A binder for this site has to cover nonpolar side chains on the target's helices, accommodate the polar and charged groups among them, and satisfy the backbone hydrogen bonds of an exposed strand. The target is DNA-directed RNA polymerase subunit omega from Halanaerobiales, or possibly one domain of it.

Target sequence: MITEPSAEQLIGKADSLYTVIILGSKRARHLNQNGPELLEKYRSKKLVSKSLEEIEKDKLTYEKRSSY

Starting design, an 87-residue minibinder: PSEEEKEKLIQKFENRALKVLKDDEKGQELVKEVAEKMAKSPKMDPDALEVALYLASKIKSPEKMKIFLQQILENLEDDFDIKIKIN

The predicted pose of the binder on its target:
Amino acid sequence: MITEPSAEQLIGKADSLYTVIILGSKRARHLNQNGPELLEKYRSKKLVSKSLEEIEKDKLTYEKRSSY
Amino acid sequence: PSEEEKEKLIQKFENRALKVLKDDEKGQELVKEVAEKMAKSPKMDPDALEVALYLASKIKSPEKMKIFLQQILENLEDDFDIKIKIN
Repeated sequence: MITEPSAEQLIGKADSLYTVIILGSKRARHLNQNGPELLEKYRSKKLVSKSLEEIEKDKLTYEKRSSY
Repeated sequence: PSEEEKEKLIQKFENRALKVLKDDEKGQELVKEVAEKMAKSPKMDPDALEVALYLASKIKSPEKMKIFLQQILENLEDDFDIKIKIN
């Protein structure tokens, strides 16, 4: 169960909350595939929650690209 | 297994959003439309749906809930990709 960060802490970290949804999912997959952790310490063991912590702390950047 | 998990998460998301929009018929229609699009979208894997459900659980305002739902609907219809860049 995801318990943090709050929605208010995530608003403004991306252009929309939809982007937060997708960024969180993609980063969780990256962590699962041995992508390097970006924080020294996490509040949660769950990969999706870790991804949201990284977003809230401004550790991730992203690009939006047309899929064609 | 993941398809069953996806459908369960979508149901939880729909139920949560409907509770916030219990007095808003147009909002309820929007919830059902978003849930249908989420079910059909490969972008909404179980991890994405958990984030969506979490965000829905934190939104108490019917107006903010409708904005959130509209963002999901519009972006699921648009054909773009998000690429992570690690610093």

The binder lays its third and fourth helices against the target's helices and pairs its C-terminal strand with target residues Thr61 to Arg65. All structures and binding outcomes here are predicted, not measured. Each variant is made from, and compared with, the best design so far, called the template. Substituted residues always belong to the binder, and the residues they touch to the target.

The first variant is Asp47→Tyr, in the third helix, where the aspartate rests against target Ser25 and Val48. Predicted binding is improved, and this becomes the template. The tyrosine keeps both contacts, reaches Ala28 and Arg29, and hydrogen-bonds to Asn32. Its broader coverage of the target helix probably outweighs the polar contacts lost by binder Asp45 and Glu50.

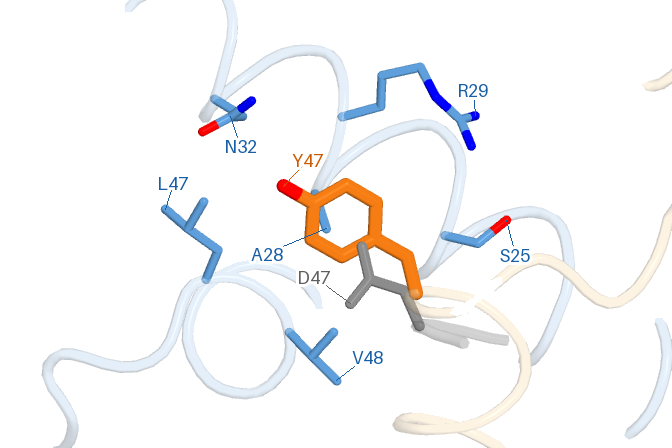
Asp47→Tyr beside target Ser25, Ala28, Arg29, Asn32 and Val48, with the old side chain gray, the new one orange and target residues blue. Here and below, any dashes link polar atoms that lie close in one sampled model; the discussion ignores those that don't recur across predictions.

Asp45→Glu/Glu50→Gln/Gln71→Glu/Lys85→His alters a salt bridge to target Arg29 and contacts with Val48, with Ser16 and Leu17, and with Thr61 and Tyr62, respectively. Predicted binding is essentially unchanged, so the template stays. Glu45 keeps the bridge and His85 hydrogen-bonds to Glu63, while Glu71 leaves Ser16. Small gains and losses may cancel.

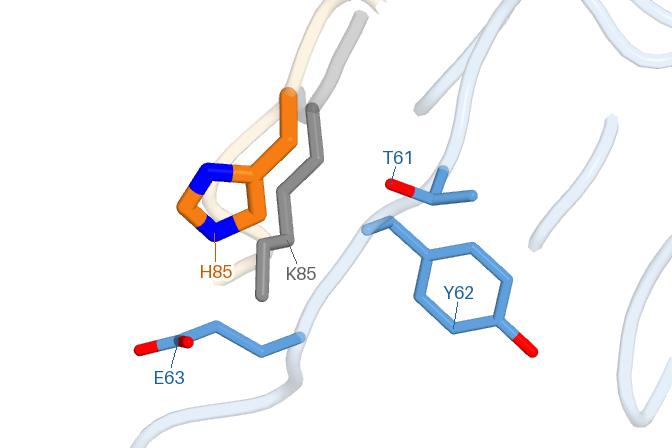
Lys85→His with target Thr61, Tyr62 and Glu63.

Tyr47→Gln/Ala48→Ser replaces the new tyrosine, spanning target Ser25 to Asn32, and an alanine that grazes Ile21 and Ser25. The modelled interaction gets weaker. Ser48 hydrogen-bonds to Ser25, but Gln47 does not reach Arg29 or Asn32. Losing the ring is a plausible cause, though the serine may contribute.

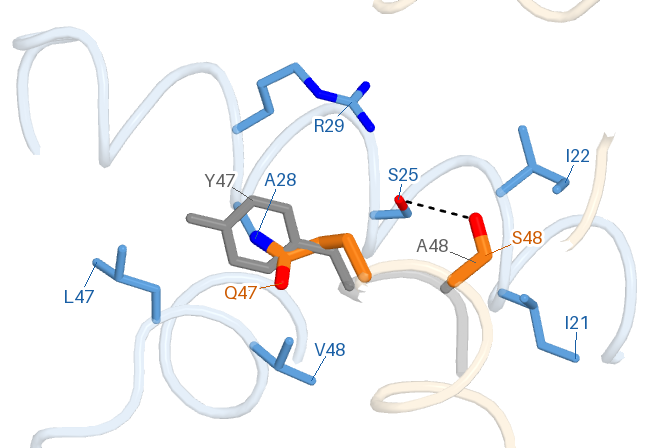
Tyr47→Gln/Ala48→Ser near target Ile21, Ser25, Ala28, Arg29 and Val48.

In Asp45→Leu/Phe80→Tyr/Lys85→Ile/Ile86→Phe, the outgoing aspartate pairs with target Arg29, the phenylalanine touches Tyr18 and Lys64, the lysine lies along Thr61 and Tyr62, and the isoleucine meets Leu38. The set is predicted to improve binding and is carried forward whole. Phe86 sits among Arg27, His30, Leu38 and Leu60, Ile85 extends to Glu63, and Tyr80 hydrogen-bonds to Thr19, while Leu45 gives up the salt bridge. Fuller packing along the strand may explain the gain, but no single substitution can be credited.

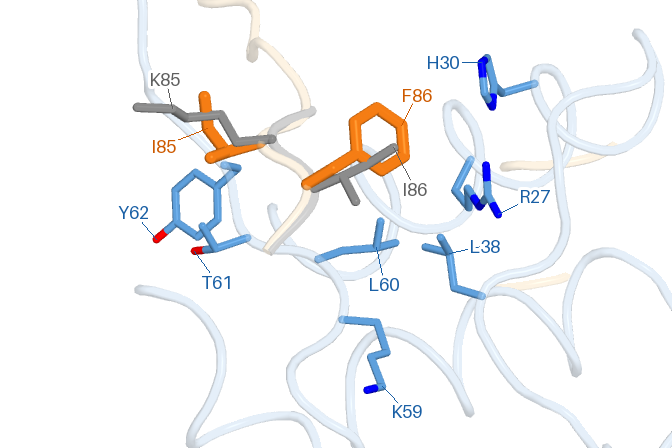
Lys85→Ile/Ile86→Phe with target Arg27, His30, Leu38, Leu60, Thr61 and Tyr62.

Ala52→Tyr enlarges a third-helix residue whose methyl group touches target Ile21. By the model, this variant is far less likely to bind. The tyrosine finds no further partner, and binder Val51 and Tyr54 lose their contact with Val20 and hydrogen bond to Pro5, respectively. The ring probably lacks room and displaces the helix.

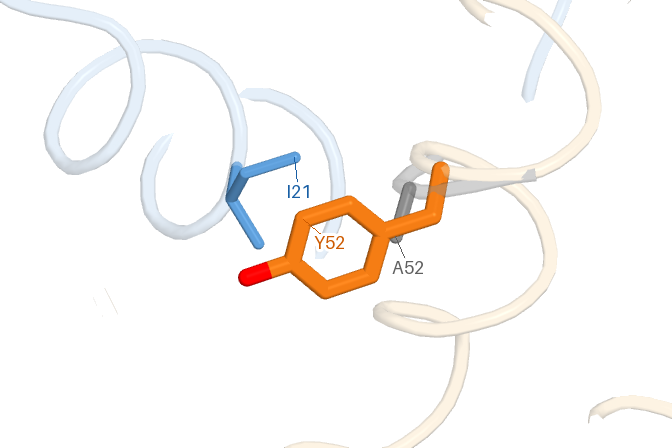
Ala52→Tyr beside target Ile21.

Lys58→Arg/Asp81→Glu keeps the charge of residues that form salt bridges with target Glu4 and Lys26. The modelled interaction gets stronger, and both substitutions join the template. Arg58 retains the Glu4 bridge, whereas Glu81 loses Lys26 and keeps its backbone bond to Arg65. Elsewhere, binder Leu55 gains Ala7 and Tyr80 lets go of Tyr18 and Thr19. These contacts do not explain the improvement.

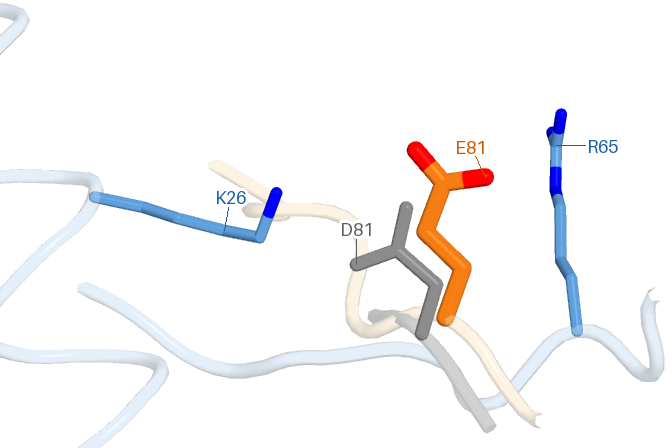
Asp81→Glu with target Lys26 and Arg65.

In Ala56→Val/Ile59→Met/Ile84→Ala/Asn87→Gln, the original alanine has no lasting target contact, Ile59 touches Ala7, Ile84 lies against Leu23, Lys26 and Arg27, and Asn87 bonds to the backbone of target Asp58 and Lys59. Predicted binding is reduced. Ala84 retains only Lys26, and Met59 and Gln87 make glancing contacts. The space left at position 84 is a likely cost, although it cannot be separated from the other losses.

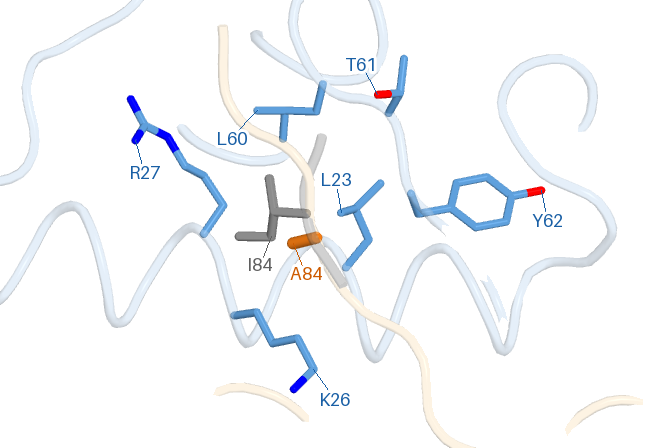
Ile84→Ala among target Leu23, Lys26, Arg27, Leu60 and Tyr62.

Ala48→Met/Ile59→Val/Phe68→Gln/Tyr80→Arg changes residues that engage, in turn, target Ser25, Ala7, the Leu17 and Ile21 patch, and Lys64. The combination is predicted to impair binding. Met48 adds contacts with Tyr18 and Ile21, but Val59 scarcely reaches Ala7, Gln68 loses Ile21, and Arg80 sits near the positive charge of target Lys64. Poorer nonpolar coverage and repulsion could both contribute.

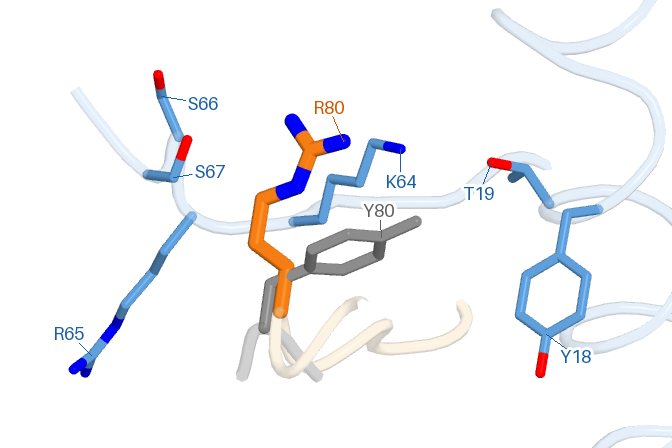
Tyr80→Arg near target Tyr18, Thr19, Lys64 and Arg65.

Ala48→Pro/Arg58→Tyr/Phe68→Tyr/Ile85→Asn acts on a backbone bond to target Ser25, the Glu4 salt bridge, packing against Leu17 and Ile21, and contacts along Thr61 to Glu63. The modelled interaction gets much weaker. The Ser25 bond and the bridge disappear, and Asn85 trades some packing for a hydrogen bond to Glu63, while Tyr68 keeps its predecessor's partners. Proline may also distort the third helix, but the cause is not isolated.

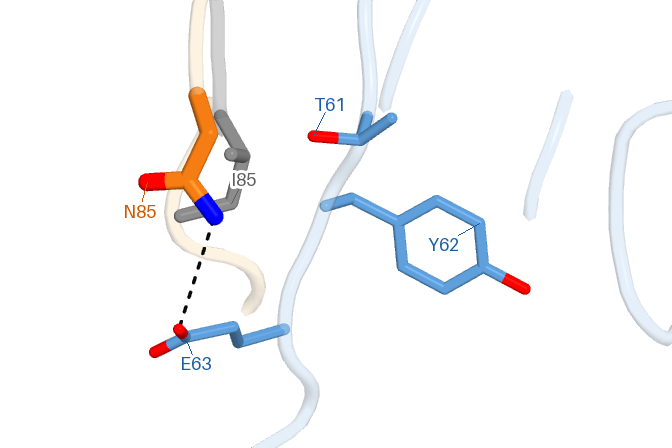
Ile85→Asn alongside target Thr61, Tyr62 and Glu63.

Met44→His/Ile72→Phe replaces a loop residue that brushes target Tyr18, Ile21 and Ile22, and a fourth-helix residue resting on Ile21. Predicted binding is greatly reduced. His44 has no stable partner. Phe72 touches both Tyr18 and Ile21, but binder Leu76 and Ala52 lose their hold on those residues, suggesting that the ring crowds its neighbours. Either substitution could be responsible.

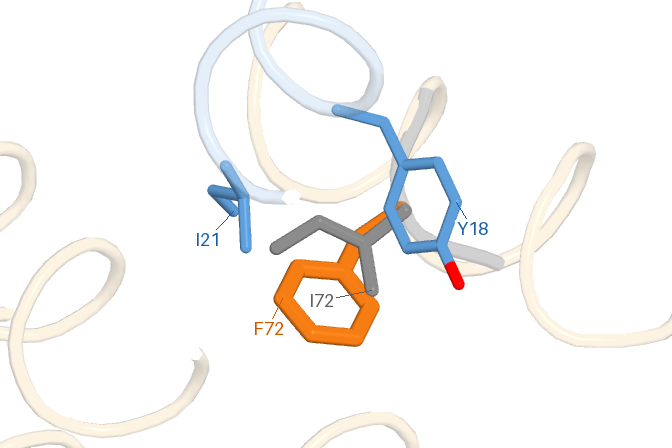
Ile72→Phe with target Tyr18 and Ile21.

Leu76→Tyr exchanges a fourth-helix leucine that lies against target Tyr18. The model rates this variant less likely to bind. The new ring only skims Tyr18, so the branched leucine probably fits this spot better than a longer, flat side chain.

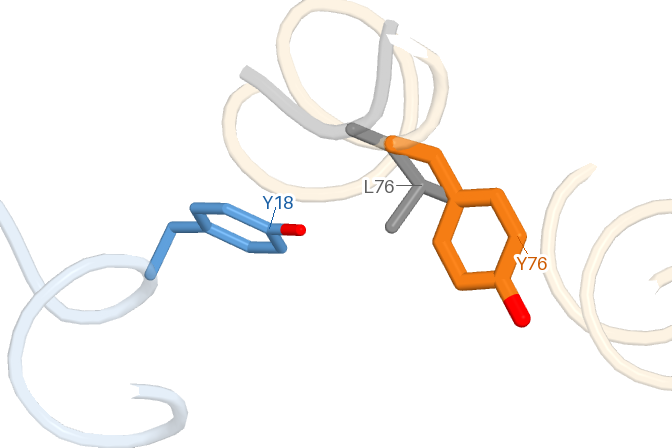
Leu76→Tyr beside target Tyr18.

Lys83→Phe removes a positive charge next to target Arg65, at a strand position whose backbone pairs with Glu63. Predicted binding stays about level, and the template is kept. The phenylalanine preserves both the backbone bond and the Arg65 contact, which suggests that the neighbouring like charges cost little.

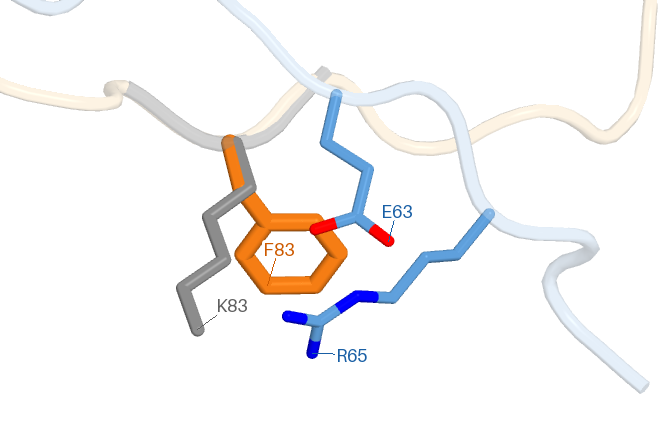
Lys83→Phe with target Glu63 and Arg65.

Asn75→Trp changes another fourth-helix residue in contact with target Tyr18. It is predicted to impair binding severely. The tryptophan touches Tyr18 and Ile22, but binder Leu76 loses Tyr18, Ile82 loses Thr19 and Ile59 loses Ala7. The large indole seems to gain its contacts by disturbing the surrounding fit.

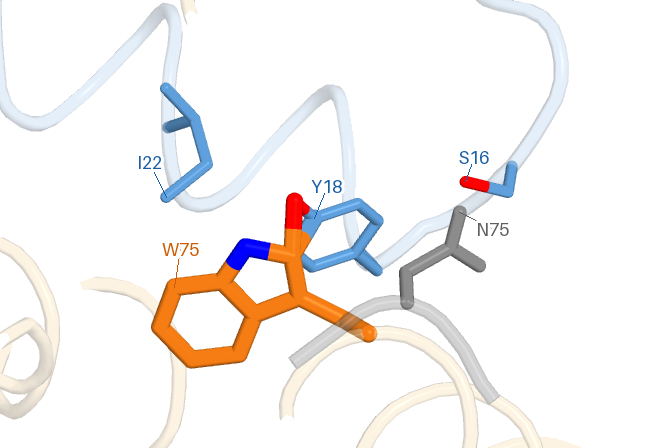
Asn75→Trp near target Ser16, Tyr18 and Ile22.

Glu81→Tyr alters a strand residue that holds target Arg65 through its backbone. The modelled interaction is about as strong as before, and the substitution is not kept. The tyrosine maintains that bond and lies along Arg65, Ser66 and Ser67. Extra contact so near the target's terminus apparently adds little.

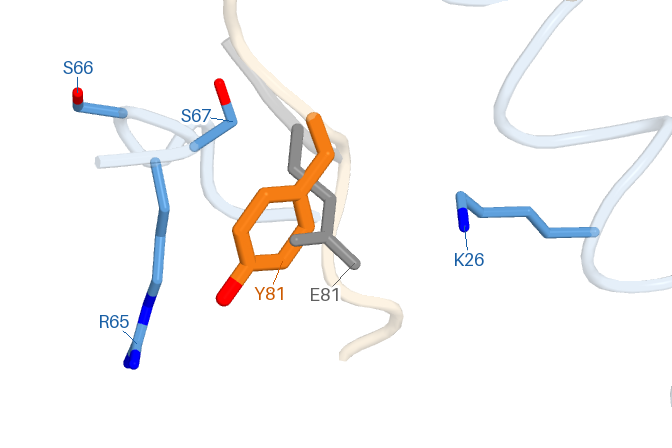
Glu81→Tyr with target Lys26, Arg65, Ser66 and Ser67.

Tyr47→Asp restores the starting residue where the ring now covers target Ser25, Ala28, Arg29 and Val48. Predicted binding is sharply reduced. The aspartate forms a salt bridge with Arg29, but the ring's packing is gone, and binder Ala48, Glu50 and Val51 each lose a contact. Since this template's tyrosine has no hydrogen bond to Asn32, its value probably lies mainly in the surface it covers.

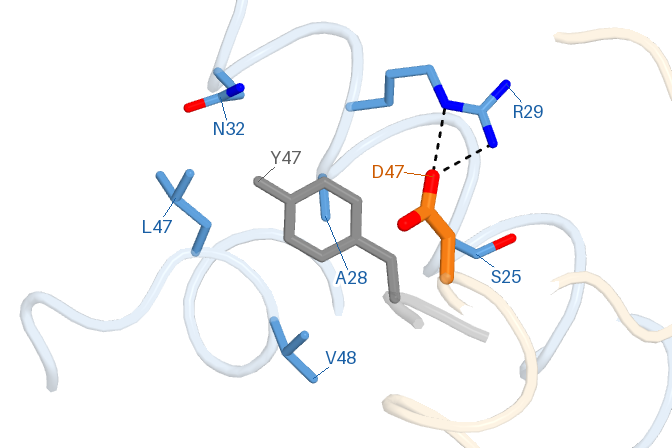
Tyr47→Asp beside target Ser25, Ala28, Arg29, Asn32 and Val48.

Tyr54→Phe/Phe68→Gly changes a tyrosine that touches target Pro5 and Leu52 and hydrogen-bonds to the Pro5 backbone, along with the ring over Leu17 and Ile21. This variant is less likely to bind, by the model. Phe54 keeps only Leu52, and Gly68 hardly meets Leu17. The missing hydroxyl, the missing ring and glycine's low helix propensity are all possible causes.

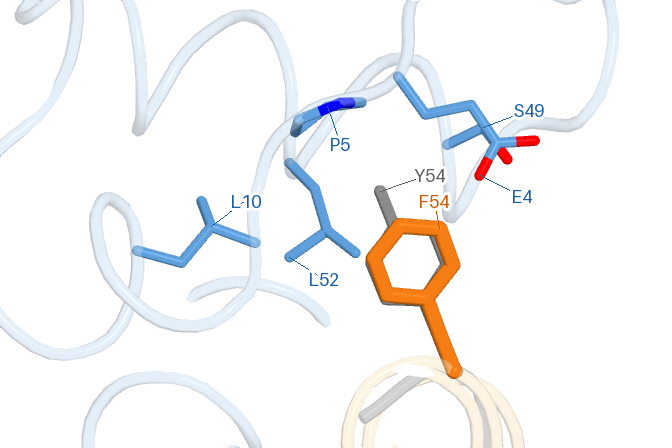
Tyr54→Phe among target Glu4, Pro5, Leu10, Ser49 and Leu52.

Leu45→Glu puts a negative charge on a loop residue that only grazes target Arg29. Predicted binding is effectively unchanged, and the leucine stays. Glu45 forms a salt bridge with Arg29, while binder Ala48 loses its bond to Ser25. The two may offset each other, or the bridge may be worth little in competition with water.

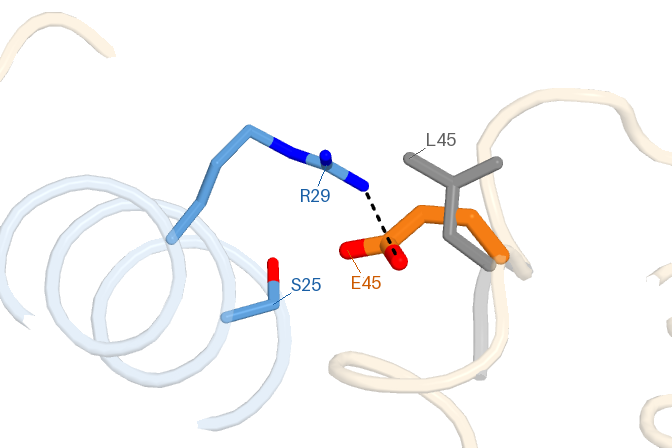
Leu45→Glu with target Ser25 and Arg29.

The best design overall carries Asp45→Leu/Asp47→Tyr/Lys58→Arg/Phe80→Tyr/Asp81→Glu/Lys85→Ile/Ile86→Phe. Its predicted binding is much improved over the start, and its interface is modelled with confidence.

Final sequence: PSEEEKEKLIQKFENRALKVLKDDEKGQELVKEVAEKMAKSPKMLPYALEVALYLASRIKSPEKMKIFLQQILENLEDDYEIKIIFN

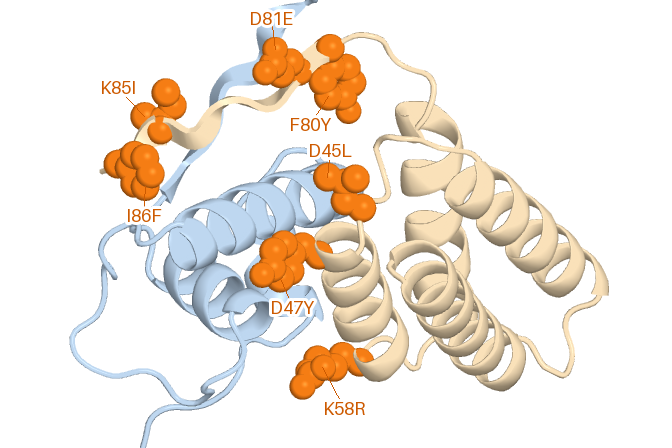
The final complex, with the target pale blue, the binder pale orange and side chains that differ from the start as orange spheres.

The predictions favor a binder that covers the target's helices closely while pairing with its strand. The clearest preference is tyrosine at binder position 47, over target Ser25, Ala28, Arg29 and Val48, supported by substitution in both directions. Around target Leu17, Tyr18 and Ile21, they favor the existing, mostly nonpolar fit of binder Val51, Ala52, Leu55, Phe68, Ile72, Asn75 and Leu76. Tyrosine at 54, bonded to target Pro5, and a positive residue at 58, facing target Glu4, also appear useful, though the evidence comes from combined substitutions.

Along the binder's strand, the favored pattern is backbone pairing at 81, 83, 85 and 87 with substantial nonpolar side chains at 84 to 86, again inferred from combined substitutions. Positions 45, 81 and 83 tolerate quite different side chains. The predictions argue against new aromatic bulk at 52, 75 and 76, and possibly 72, against trading the ring at 47 for a salt bridge, and, less certainly, against shrinking the side chains at 68 and 84.